Mutations in a minibinder against a putative gamma-glutamylcyclotransferase

A phenylalanine stands out from a helix near the N-terminus of the target, a putative gamma-glutamylcyclotransferase from Aspergillaceae. The site takes in this helix, its flanking loops and several strands. The binder is a 94-residue protein with four helices. All structures here are computed, and every outcome is a prediction drawn from them, not a measurement.

Target sequence: MADGNQPSLMVRKFIAASKNPPKLTEKRRAFRKQFYFFYGTLMDPATLARVLQRDRAPDVRPATTVGPRLKLWGEYPARPKGSGNEVIRGVACMIESQEEADRLAAYETEMYAVKGCPIYFDDGEDSGGLTFYWVGDESLLREGTFDLKDWLLRG

Starting binder: MLTREERKEIVYEVADDVFIKRGGEEIPEEIAEVLFMFLSELVEEGKISDEEMIRMVKVLAKAYIDSGGGLEISEDNLSEEDKEFLKEVDKRVQ

Predicted complex (target, then binder):
């Protein structure tokens, strides 16, 4: 039967307008501060402070994200490409400058890249943010779990 | 009362949050500009408040993503509360 239910006028107008958007001569390229989610060595506040080169300890908040099950590259955790529904425990911290973001990228090396992810803080707040994921050869990854305490004891 | 530039910054920030959480990338700038122009006009005309504008950004961004970037209009993943809010706003903009 013909369905008399239509999307709202606002949705229809917006979708129609978005099919022929204005031409922008200038793209937004300015840095914007964002939460980053960490599930490996950067969960350690001292390590994170050193990498970020902050004057004081960064405000590291316990949180979870959702994604594919983590694997290992050697002793390091690696979020594989793709999607998944696993709850991943970690921490999040606000990254406040392009320089800090660059230092994180250098610490993670070219074997990791940044992507967006949801961040669910333990206090019930949620936010969008960024996280590092593996972009190297998937065959280098193996099953296993990362333990921050074990990592810190070795160093 | 927000200024026009403050509204633009807020629209971009809120839309980015929705896009990053659902799809892992920022909103395309052209689409964010459409959202801003569309909603800022309604605020300037007094048809929605700044708070309602923020809520509309979230709702329209979700609808855009669920519609595959405008390929097929869908409200299927909007909550009952969001749909009711859209109906309320529709009455004001006629």
């Amino acid at each position: 039967m013909a369905d008399g239910n239509q999307p709202s006028l606002m949705v229809r107008k917006f979708i129609a307008a978005s099919k022929n958007p204005p031409k922008l001569t200038e793209k937004r390229r300015a840095f914007r501060k964002q939460f980053y989610f960490f599930y490996g060595t950067l969960m350690d506040p001292a390590t994170l402070a050193r990498v970020l080169q902050r004057d004081r300890a960064p405000d590291v908040r316990p949180a979870t994200t959702v994604g594919p099950r983590l694997k290992l590259w050697g002793e390091y955790p690696a979020r594989p490409k793709g999607s998944g529904n696993e709850v991943i425990r970690g921490v999040a911290c606000m990254i406040e400058s392009q320089e800090e973001a660059d230092r994180l990228a250098a610490y993670e090396t070219e074997m990791y890249a940044v992507k967006g992810c949801p961040i669910y803080f333990d206090d019930g707040e949620d936010s969008g943010g960024l996280t590092f994921y593996w972009v190297g050869d998937e065959s280098l990854l193996r099953e296993g779990t990362f333990d921050l305490k074990d990592w810190l004891l070795r160093g | 009362m927000l200024t026009r530039e403050e509204r633009k910054e807020i629209v971009y920030e809120v839309a980015d949050d929705v896009f990053i959480k659902r799809g892992g990338e920022e909103i395309p700038e052209e689409i964010a500009e459409v959202l801003f122009m569309f909603l800022s006009e309604l605020v300037e005309e007094g048809k929605i408040s700044d708070e309602e504008m923020i809520r509309m950004v979230k709702v329209l961004a979700k609808a855009y993503i669920d519609s595959g970037g405008g390929l097929e209009i869908s409200e299927d993943n909007l909550s009952e509360e969001d749909k009711e809010f859209l109906k309320e706003v529709d009455k004001r903009v006629q």

Each mutant is made from the running best, initially the starting binder, and compared with it. Mutations always refer to the binder.

The first mutant pairs D16G in helix 1 with A63V in helix 3, and predicted affinity is about the same. It removes a carboxylate and enlarges a small nonpolar side chain. Neither it nor the starting binder has a reliable placement on the target, so there are no contacts to compare.

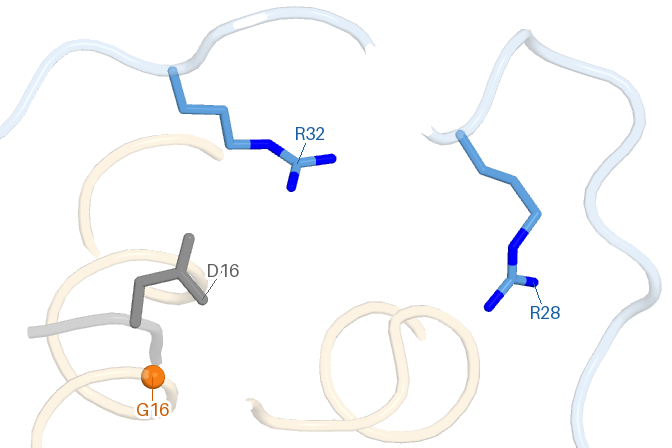
D16G is shown with the old side chain in gray, the new residue in orange and target R28 and R32 in blue. Throughout, dashed lines are the polar contacts of just the one model drawn; the description keeps to bonds found in a majority of the models.

I31A in helix 2 with S67L in helix 3 also leaves predicted affinity essentially unchanged. Nonpolar bulk is taken from one helix and added to another, and the binding mode stays unresolved.

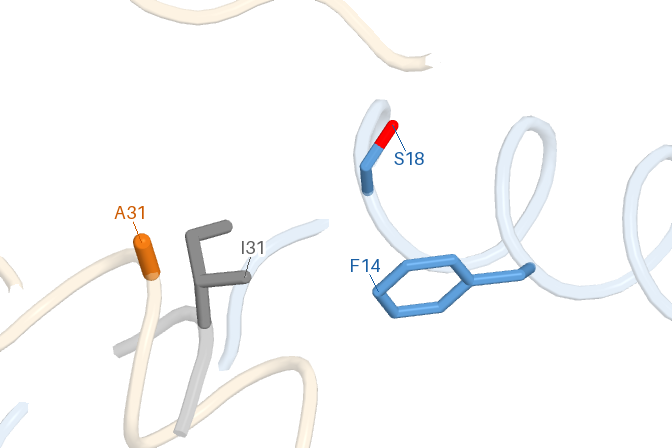
I31A is shown with target F14 and S18.

With E75Y in the loop after helix 3 and D90V in helix 4, the binder is less likely to bind, by the model. Two acidic side chains become more hydrophobic ones, but the complex is too uncertain to show why this costs anything.

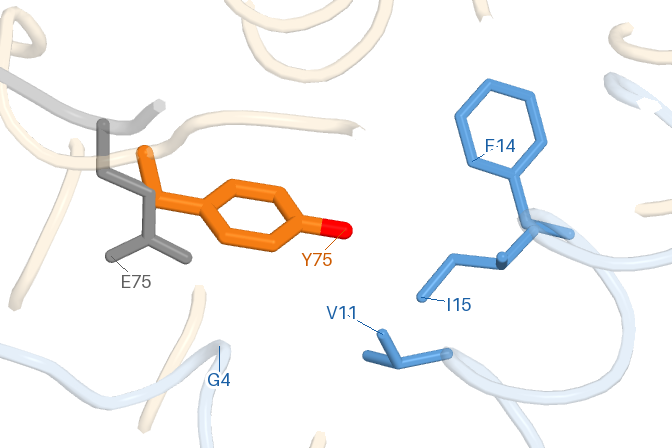
E75Y is shown with target G4, V11, F14 and I15, with the old binder laid onto the new pose.

V34A in helix 2 and L60Y in helix 3 lower predicted affinity. One aliphatic side chain shrinks and the other becomes a bulky phenol. Either could disturb packing, though no dependable contacts confirm it.

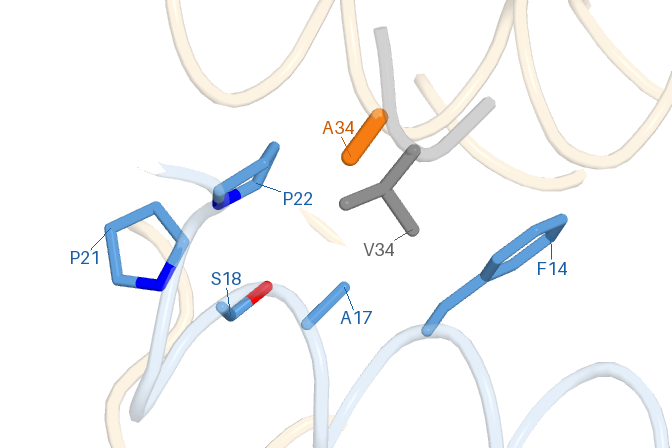
V34A is shown with target F14, A17, S18, P21 and P22.

E26S, in the loop after helix 1, and E30Q, in helix 2, make no appreciable difference to predicted affinity. Replacing two negative charges with neutral polar groups leaves the binder's position on the target undefined.

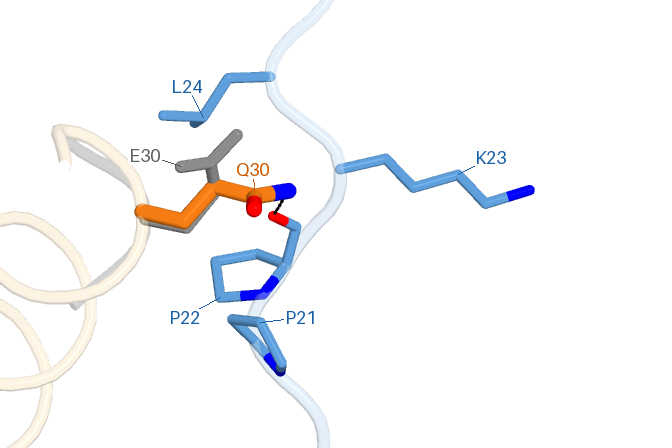
E30Q is shown with target P21, P22, K23 and L24.

The mutant carrying Y12F in helix 1 and S67V in helix 3 is about as likely to bind as the running best, by the model. Each position loses a hydroxyl, and still no clear binding mode emerges.

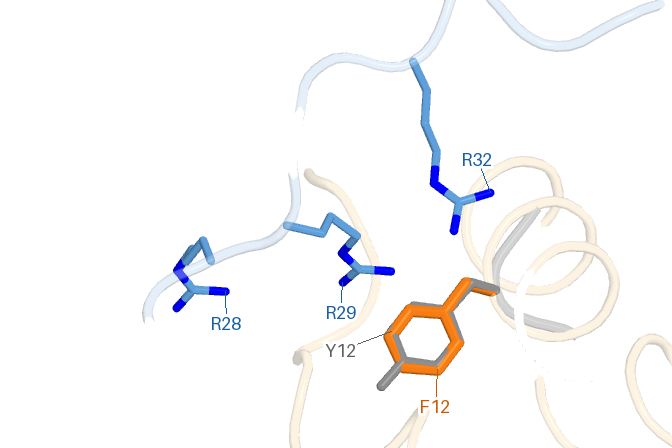
Y12F is shown with target R28, R29 and R32.

For F38D in helix 2 with L60A in helix 3, predicted affinity is lower. Two large hydrophobic residues give way to a charge and a methyl group. Lost nonpolar packing is a plausible cause, but neither complex is defined well enough to tell.

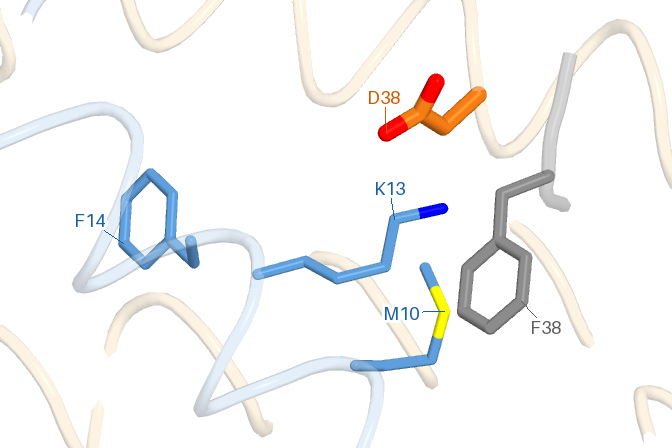
F38D is shown with target M10, K13 and F14.

Y12I in helix 1 with F38L in helix 2 raises predicted affinity, and this mutant becomes the running best. The binder now takes a definite position, with L38 against target F14 and I12 just grazing target R29 and R32. Leucine may fit beside the target's aromatic ring more easily than the larger phenylalanine, while keeping the nonpolar character that aspartate lacks. The two mutations arrive together, however, so neither can take the credit alone.

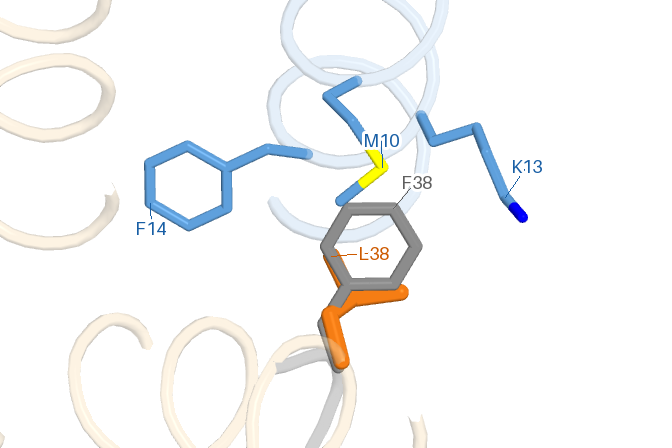
F38L is shown with target M10, K13 and F14.

On this background, V34G in helix 2 and V93I in helix 4 make binding less likely, by the model. In the running best, V34 nestles among target F14, A17 and P21, and V93 rests on target L9 and M10. The mutant can no longer be placed reliably. Glycine removes the side chain and tends to destabilize helices, making it the likelier cause, although the larger I93 may contribute.

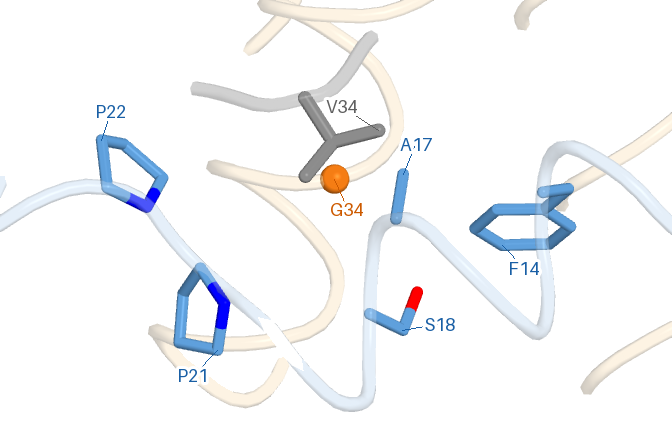
V34G is shown with target F14, A17, S18, P21 and P22.

Y64D in helix 3 with D90K in helix 4 gives lower predicted affinity. Beforehand, Y64 covers target F14, I15 and S18, while D90 lies against target S8 and L9 and hydrogen-bonds to the backbone of L9 and M10. A carboxylate suits the start of this target helix, where backbone amides are exposed, and lysine cannot accept their hydrogen bonds. Aspartate at 64, meanwhile, would put charge on a largely nonpolar patch. Either could explain why the binding mode is lost.

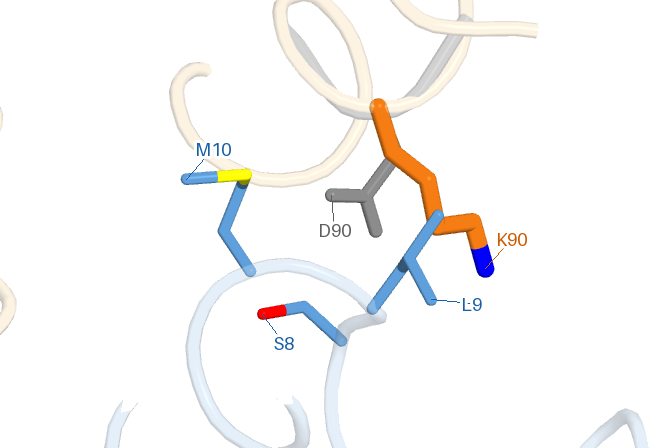
D90K is shown with target S8, L9 and M10, with the mutant laid onto the earlier design's pose.

When the loop mutation E26S is combined with L42E in helix 2, predicted affinity falls. In the running best, E26 forms a salt bridge with target R29 and L42 contacts target M10, whereas the mutant's placement is uncertain. A charge beside the methionine is probably unfavorable. E26S appeared earlier in a neutral pair, but that binder had no defined interface, so it cannot be cleared here.

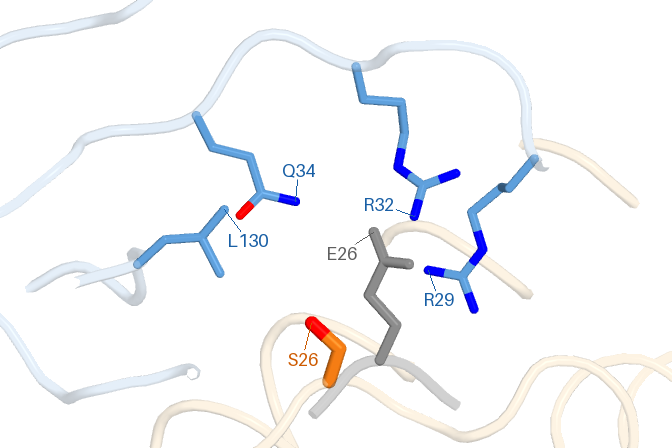
E26S is shown with target R29, R32, Q34 and L130.

D17P in helix 1 with Y64D in helix 3 leaves the binder less likely to bind, by the model. The mutations remove an aspartate that hydrogen-bonds to the backbone of target G128 and the ring that covers target F14, I15 and S18, and no dependable complex remains. Both mutants with Y64D fare worse, suggesting that the ring matters, though proline may also distort helix 1.

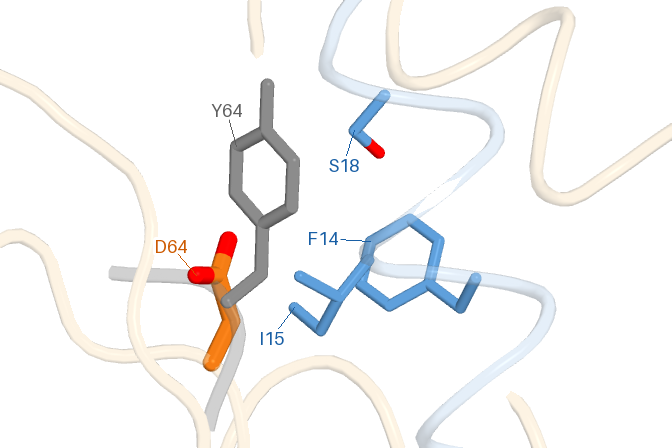
Y64D is shown with target F14, I15 and S18.

With G24H in the loop after helix 1 and L86I in helix 4, predicted affinity holds about level. The backbone hydrogen bond from G24 to target G116 gives way to a glancing contact by histidine. Residue 86 keeps target S8 but exchanges V11 for M10. Elsewhere, binder I20 gains a backbone hydrogen bond with target C117, while D17 loses its bond to target G128 and K21 its salt bridge with target D126. Gains and losses appear to cancel, and neither mutation is kept.

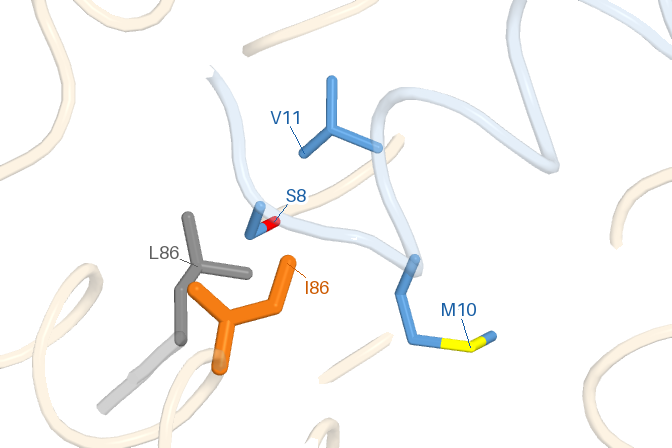
L86I is shown with target S8, M10 and V11.

I73F, in the loop after helix 3, and D90E, in helix 4, reduce predicted affinity. I73 in the running best sits against target P7 and I15, and D90 bonds to the backbone of target L9 and M10, but the mutant has no well-defined position. Both mutations preserve general chemistry, so geometry may be the issue: a ring could crowd the isoleucine's space, and an extra methylene could carry the carboxylate past its partners.

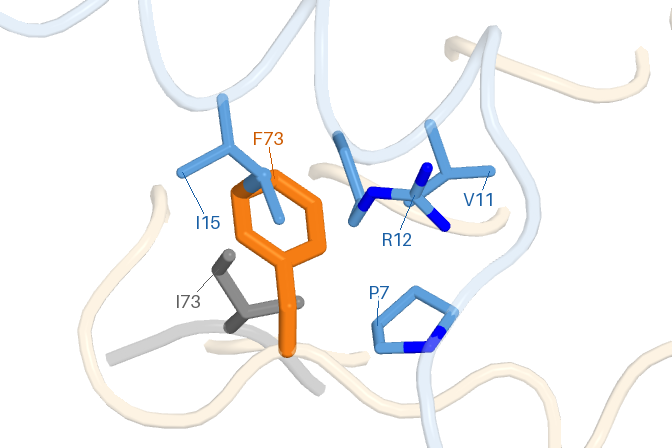
I73F is shown with target P7, V11, R12 and I15.

V34M in helix 2 with Q94V at the C-terminus is less likely to bind, by the model. The valine's contacts with target F14, A17 and P21 give way to an unresolved complex. Since Q94 only brushes target L9, the likelier problem is that methionine is too long for the space at 34.

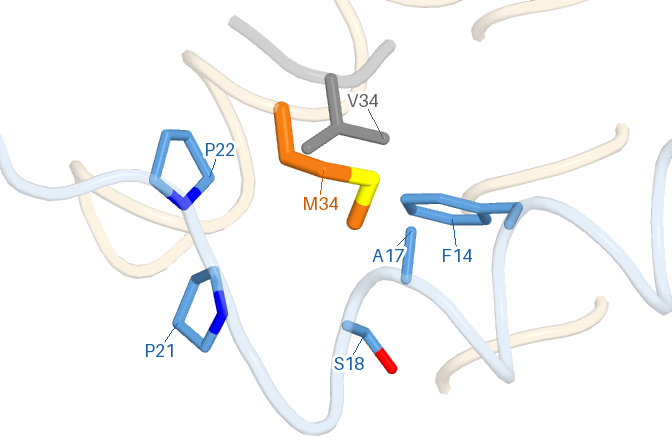
V34M is shown with target F14, A17, S18, P21 and P22.

For I20L in helix 1 with E25S in the following loop, predicted affinity is much higher, and the mutant becomes the running best. L20 keeps the isoleucine's contacts with target G116, G128 and G129, reaches L130 as well, and forms a backbone-to-backbone hydrogen bond with target C117. The glycines leave these strands open to close approach, and moving the side-chain branch away from the binder's backbone may let helix 1 settle against them. Residue 25 has no persistent target contact before or after, but an indirect contribution from E25S cannot be excluded.

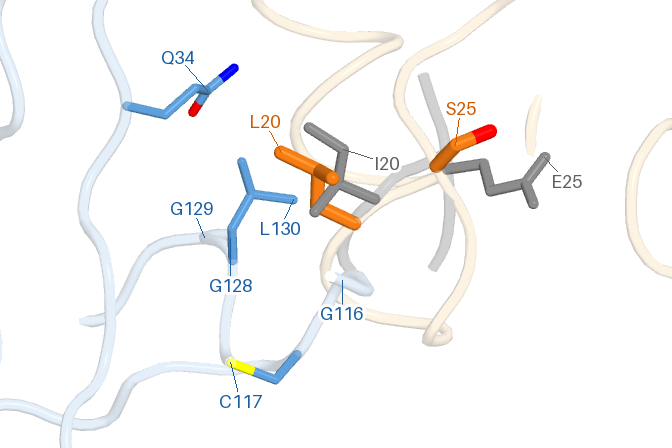
I20L and E25S are shown with target Q34, G116, C117, G128, G129 and L130.

V34L and L35V, neighbors in helix 2, bring predicted affinity down. L34 retains target F14, A17 and P21 and adds S18 and P22, while V35 still touches F14. Elsewhere, binder I73 gains target F14 and E75 gains target V11, but I31 loses target S18, and L38 and M56 both lose target M10. The redistributed bulk may shift the binder away from the methionine, at a cost the new contacts do not repay.

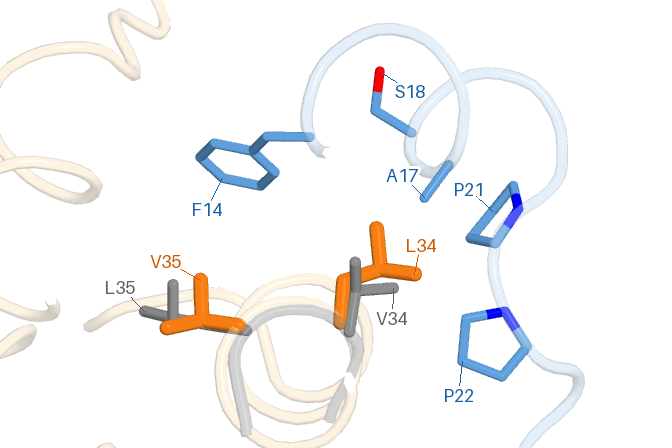
V34L and L35V are shown with target F14, A17, S18, P21 and P22.

The best design overall carries Y12I, I20L, E25S and F38L. Its predicted affinity is much higher than the starting binder's, and its interface is modeled with confidence.

Final binder: MLTREERKEIVIEVADDVFLKRGGSEIPEEIAEVLFMLLSELVEEGKISDEEMIRMVKVLAKAYIDSGGGLEISEDNLSEEDKEFLKEVDKRVQ

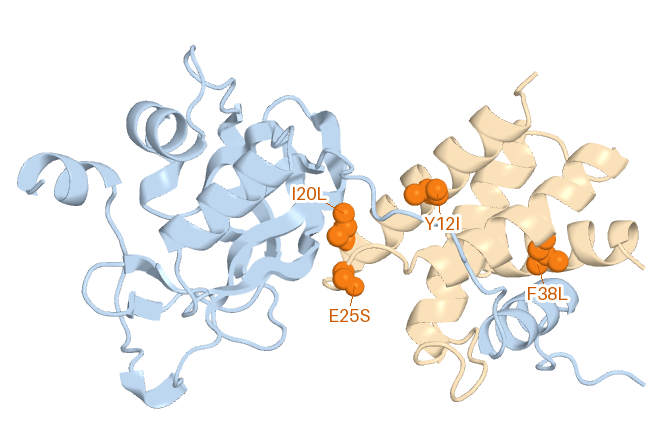
The final complex is shown with the target in pale blue, the binder in pale orange and the side chains that differ from the start as orange spheres.

The predictions favor a binder that surrounds the target's M10, V11, F14 and I15 with hydrophobic side chains. On the binder, that means leucine at 38, a compact valine at 34, leucines at 35, 42 and 60, tyrosine at 64 and isoleucine at 73, with aspartate at 90 capping the target helix. On the target's strands, they favor binder L20, with backbone hydrogen bonds from binder positions 20 and 24 to target C117 and G116. At the rim of the final model, binder I12 lies against target R32, E9 and D16 form salt bridges with that arginine, and K21 pairs with target D126.

The predictions disfavor acidic residues at binder positions 38, 42 and 64, smaller or larger replacements for V34, valine, lysine or glutamate in place of D90, and proline at 17. Because every mutation comes in a pair, these preferences for single positions remain inferences.